# A minibinder on the surface of an N-acetyltransferase

The surface covered by this 78-residue binder ran from a partly hydrophobic helix, across strands bearing acidic and aromatic side chains, to several loops rich in aromatic rings. It belonged to an N-acetyltransferase from Bacteroidota, whose sequence here may be one domain of the protein.

Target sequence: MASINYRSEVLSSDPDTIERLIRSSGFFYENEIPVARSLAEETLQQGEKSGYKFIFAEQDGKTVGYAAYGFVDGTDATYDLYWIAVDDSLRGKGIGKGILLKLIQSLKEENARHLIAETSSLKKYDPTRNFYLKTGFVQQAVLPDFYRLGDDKIFFVLKLNSLTPANS

Starting binder: EKYVTREQYERLRRIAEASGNPALEFIVRYIAYRLFDKNAPRMTLRELLREVAKEVLNGGRFDEDLTRFYDAIKEMRR

Every structure and judgment of binding below came from prediction, and none was measured. At each step, a script made substitutions in the baseline, the best design up to that point.

## Helix 3 and its neighbors

Step 1 was R46->K + E55->K. Binder R46 had grazed target K49, S50 and G51, while E55 had touched target F146, hydrogen-bonded to Y147 and paired with K153. With these substitutions applied, predicted binding went down, and no reliable complex emerged. Lysine 55 may have repelled target K153, although neither change was tested alone.

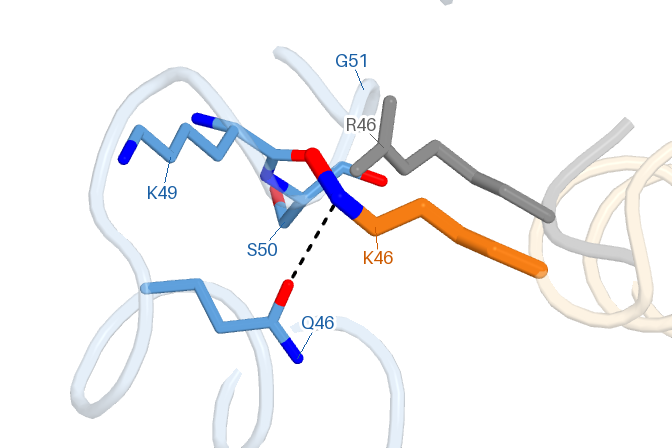
R46->K beside target K49, S50 and G51, with the old side chain gray, the new one orange and target residues blue. In every panel, a dashed line is a polar contact in that particular model; only those that persist from model to model count as bonds in the text.

Step 2, K54->V, replaced a lysine that had rested against target Y82 and formed salt bridges with D80 and E118. The variant showed poorer predicted binding and could not be placed with confidence. A short, neutral valine probably could not satisfy that acidic pair.

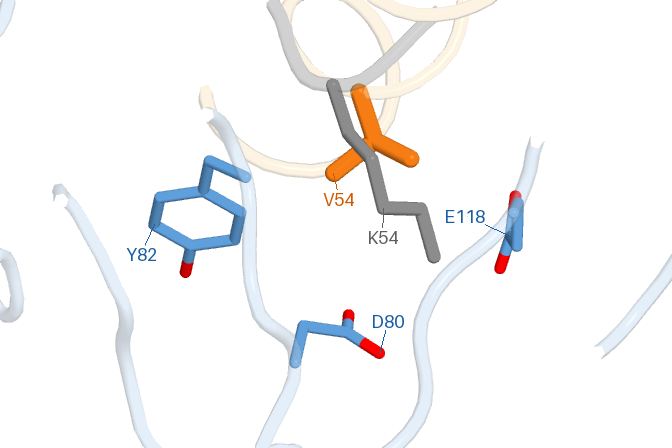
K54->V with target D80, Y82 and E118.

Step 3 was L49->K + R61->Y. Binder L49 had brushed target E42 and Y52, and R61, in the loop after helix 3, had leaned on target Y147. The computed effect on binding was favorable, and this became the baseline. K49 formed a salt bridge with target E42, Y61 lay against target L122 and R148, and helix 3 gained contacts with target Y52, Y82 and W83. Either the charge pairing or the ring packing could have helped.

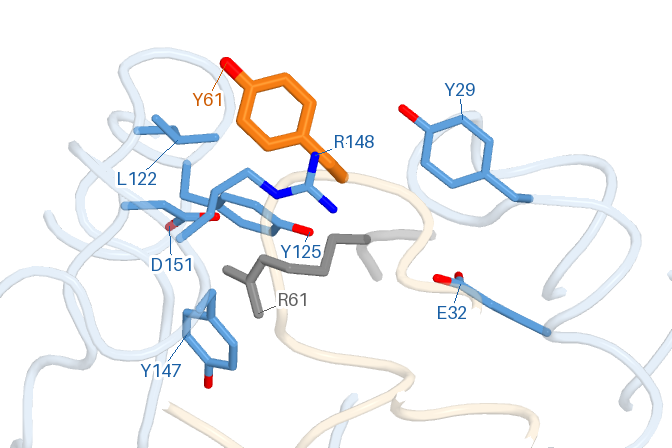
R61->Y among target L122, Y147, R148 and D151.

Step 4 was F26->M + E55->T. Binder F26, in helix 2, had touched target L143 and F146, and E55 still engaged target F146, Y147 and K153. Binding was expected to be about as strong as before, so the baseline stood. M26 retained target F146, and T55 touched target F146 and Y147 without the hydrogen bond or salt bridge. Relief of repulsion from target E118 may have offset those losses.

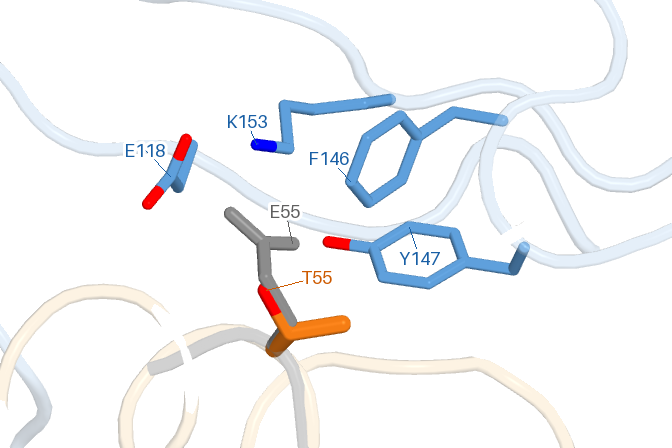
E55->T with target E118, F146, Y147 and K153.

Step 5 was E47->H + A53->P + K54->E + L57->I, all in helix 3. E47 had adjoined target D73, A53 target W83, and K54 the acidic pair, while L57 had nestled among target F28, V35, A36 and W83. Introducing the set sharply lowered predicted affinity and left no dependable binding mode. Proline may have disrupted the helix, and glutamate 54 would have faced like charges, but the effects were inseparable.

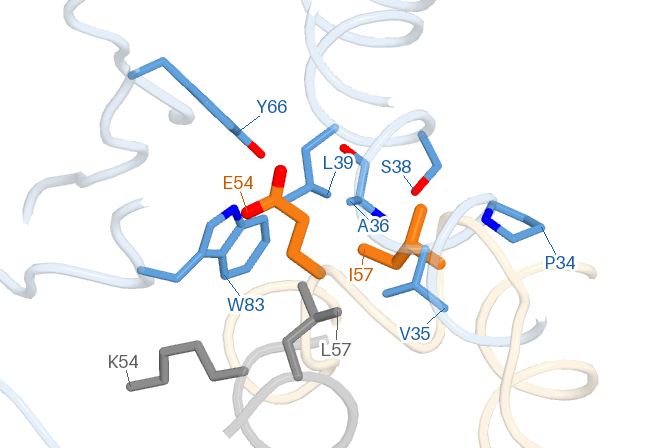
L57->I and K54->E laid onto the earlier design's pose, with target V35, A36, L39 and W83.

Step 6 was R46->V + K54->L + F62->N + R77->Y. Binder R46 had bonded to target E42, Q46, K49 and Y52, and K54 to the acidic pair. Loop residue F62 had contacted target Y29, N31, E32 and R148, while R77 in helix 4 had no steady partner. The substitutions made modelled binding much weaker, with no trustworthy complex. Losing K54 was a plausible cause, given step 2.

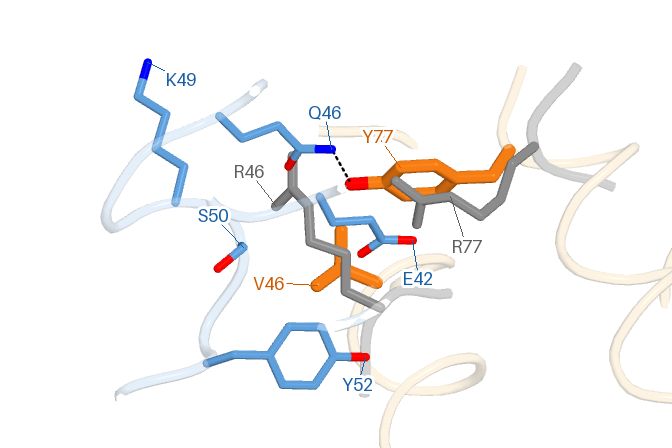
R46->V and R77->Y with target E42, Q46 and Y52.

Step 7, R46->L + K54->R, altered the same polar network at binder position 46 and the salt bridges at 54. With both applied, predicted binding fell steeply, and the binder's placement became uncertain. Arginine kept the charge but may have fitted poorly between the target's acids, although leucine 46 could also have contributed.

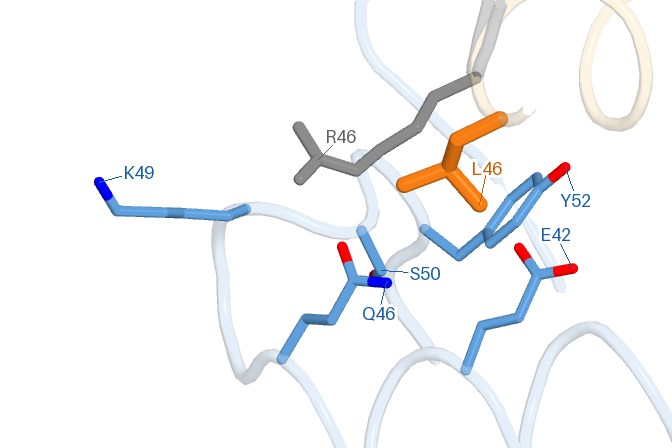
R46->L with target E42, Q46, K49 and Y52.

## Helix 2 and the loop after helix 3

Step 8 was A23->Y + E55->Q. Binder A23, in helix 2, had sat against target F146 and shared a backbone hydrogen bond with it, and E55 had paired with target K153. The variant showed far poorer predicted binding and no convincing arrangement on the target. Since step 4 had tolerated losing that salt bridge, crowding by tyrosine was a reasonable but unproven explanation.

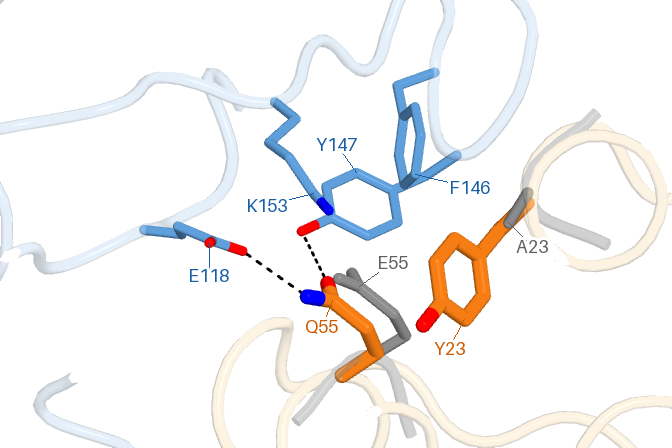
E55->Q and A23->Y near target F146, Y147 and K153.

Step 9 was A23->V + G59->T. Through their backbones, binder A23 and G59 had hydrogen-bonded to target F146 and Y125, respectively. The computed effect on binding was unfavorable. No reliable complex was available to explain it, though a branched threonine might have strained the loop. The step 3 design remained the baseline.

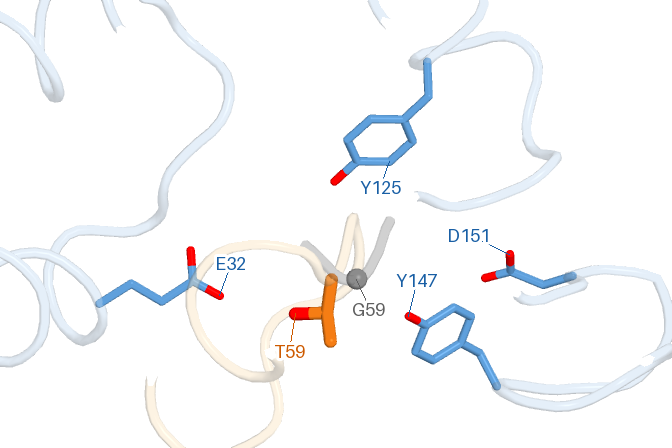
G59->T with target E32, Y125, Y147 and D151.

Step 10 was T44->S + G59->N + G60->P + F62->N, all in loops. Binder T44 had lacked a steady contact, the glycine backbones had bonded to target Y125 and D151, and F62 had covered target Y29, N31 and E32. Binding was expected to be stronger, and all four were carried forward.

P60 settled against target S120, L122, Y125 and Y147. N59 touched target Y147, N62 hydrogen-bonded to target N31, and S44 grazed target D73. Binder Y61 gained a hydrogen bond to target D151, while A23 and R50 each lost one. Proline may have stiffened the loop while filling a largely aromatic patch, but its share was not isolated.

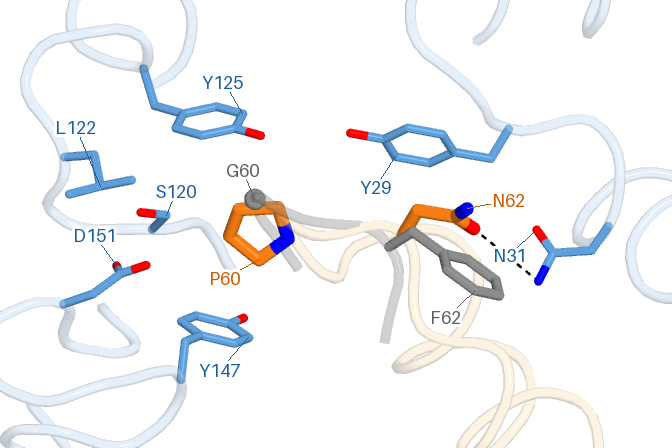
G60->P and F62->N with target Y29, N31, L122, Y125 and Y147.

## The flanks of the interface and helix 4

Step 11, R46->G, removed a helix 3 side chain that by then paired with target D73. Introducing glycine raised predicted affinity, and it was kept. G46 had no steady partner, and binder L57 lost touch with target V35 and W83, so the contacts did not explain the gain.

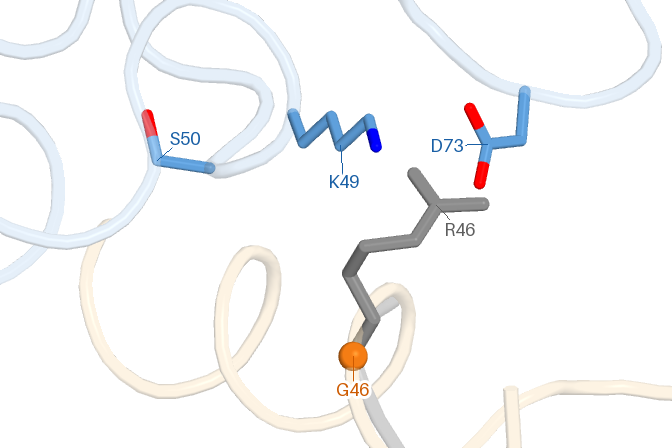
R46->G near target K49, S50 and D73.

Step 12, F26->S, replaced the helix 2 ring that had rested on target F146. It made modelled binding weaker and was dropped. Serine still reached target F146, but probably buried less of it than phenylalanine or the methionine tolerated in step 4.

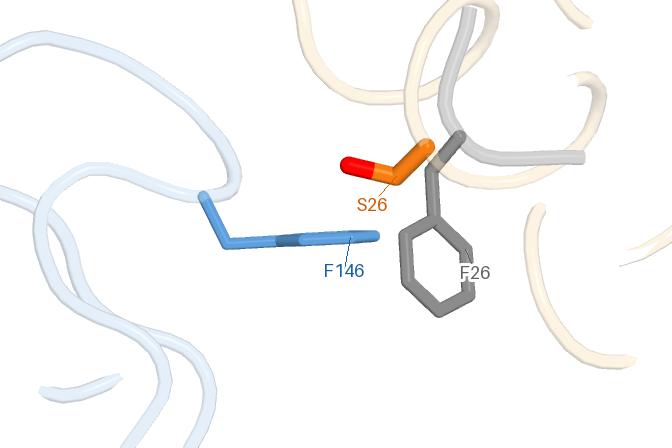
F26->S beside target F146.

Step 13 was T67->V + D71->W, in helix 4. Binder T67 had hydrogen-bonded to target N31, and D71 had made no lasting contact. With the pair applied, predicted binding went up, giving a new baseline. V67 stayed against target N31 without the bond, and W71 covered target P34 and V35. Burying this nonpolar stretch of helix probably helped, though valine may have contributed too.

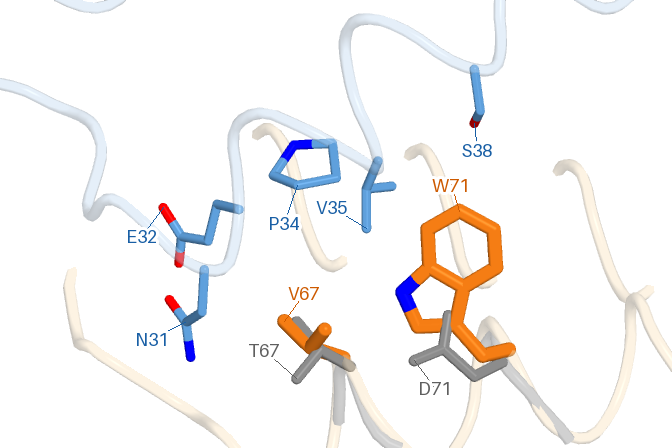
T67->V and D71->W with target N31, P34 and V35.

Step 14, E47->D, shortened an acid in helix 3 that had lain against target D73. The variant showed essentially unchanged predicted binding and was not kept. Aspartate still touched target D73, presumably leaving the like-charge encounter unresolved.

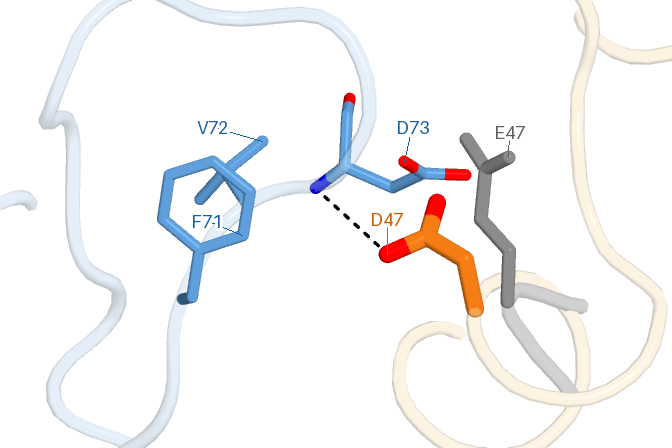
E47->D with target F71, V72 and D73.

Step 15 was A53->V + R77->Y. Binder A53 had skimmed target V35, L39 and Y52, and R77 by then paired with target E42. The computed effect on binding was roughly null, so the baseline stood. V53 fitted against target L39 and Y52, whereas Y77 only brushed target Q46. Gains and losses may have cancelled, or neither position mattered much.

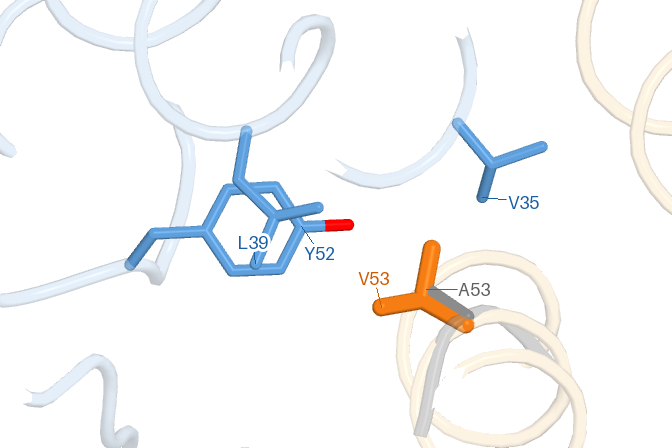
A53->V with target V35, L39 and Y52.

Step 16, W71->F, exchanged the ring that had spanned target P34 and V35. It made modelled binding much weaker, so tryptophan stayed. F71 reached only target P34. Binder F26 also lost target L143, and N58 lost its hydrogen bond to the backbone of target Y82. The larger indole probably covered the helix better and may have steadied the whole binder.

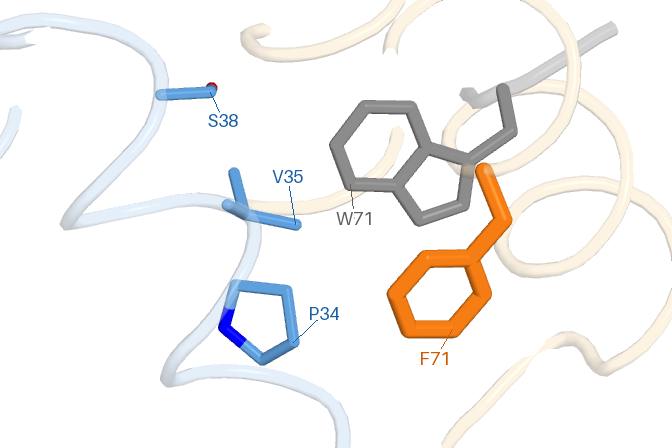
W71->F with target P34, V35 and S38.

Step 17 was A23->V + L24->M + A40->L + R77->E. Binder A23 had touched target F146 and R77 had paired with target E42, while L24 in helix 2 and A40 in a loop had no steady partners. Introducing the set raised predicted affinity, and it was kept. V23 still touched target F146, and M24 and L40 gained no steady contact. E77 faced a like charge in target E42, against which binder K49 now packed. These contacts offered no clear explanation.

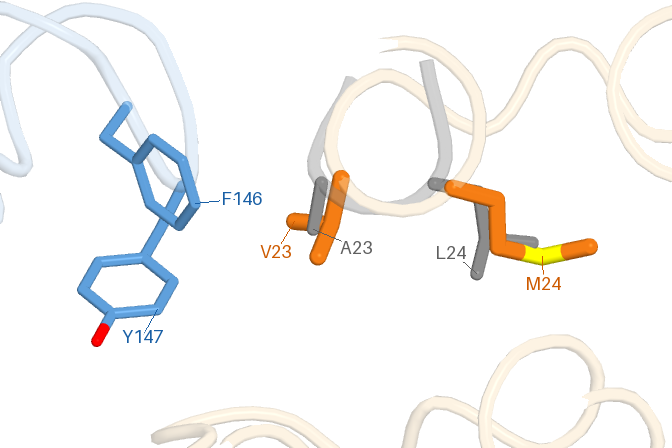
A23->V and L24->M with target F146 and Y147.

## The whole interface

The step 17 design was the best overall, with predicted binding far better than at the start and a confidently modelled interface.

Final binder: EKYVTREQYERLRRIAEASGNPVMEFIVRYIAYRLFDKNLPRMSLGELKREVAKEVLNNPYNDEDLVRFYWAIKEMER

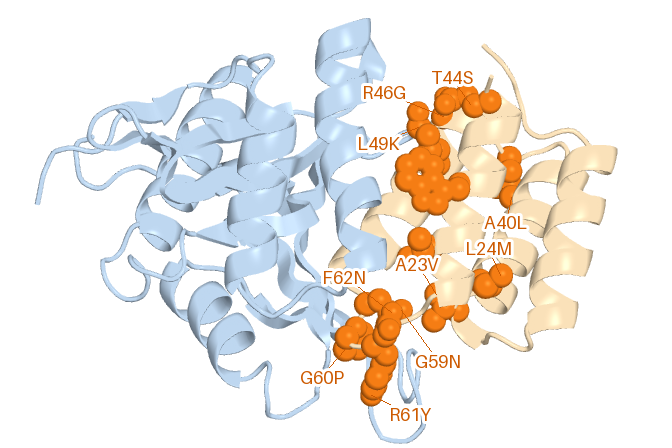
The final complex, with the target pale blue, the binder pale orange and side chains that differ from the start as orange spheres.

The predictions favored lysine at binder position 54 for target D80 and E118, tryptophan at 71 across target P34 and V35, and a sizeable hydrophobic side chain at 26 against target F146. Single substitutions supported each of these. Grouped substitutions suggested lysine at 49 for target E42, proline at 60 and tyrosine at 61 against the target's loops, and asparagine at 62 and valine at 67 beside target N31. Binder V56, L57 and Y70 also lay along the target helix, though none was tested alone, and position 46 did better as glycine than as arginine.

The predictions argued against replacing binder K54, shrinking W71 or putting a small polar residue at 26. Less certainly, they disfavored proline within helix 3, positive charge at 55 and a bulky ring at 23.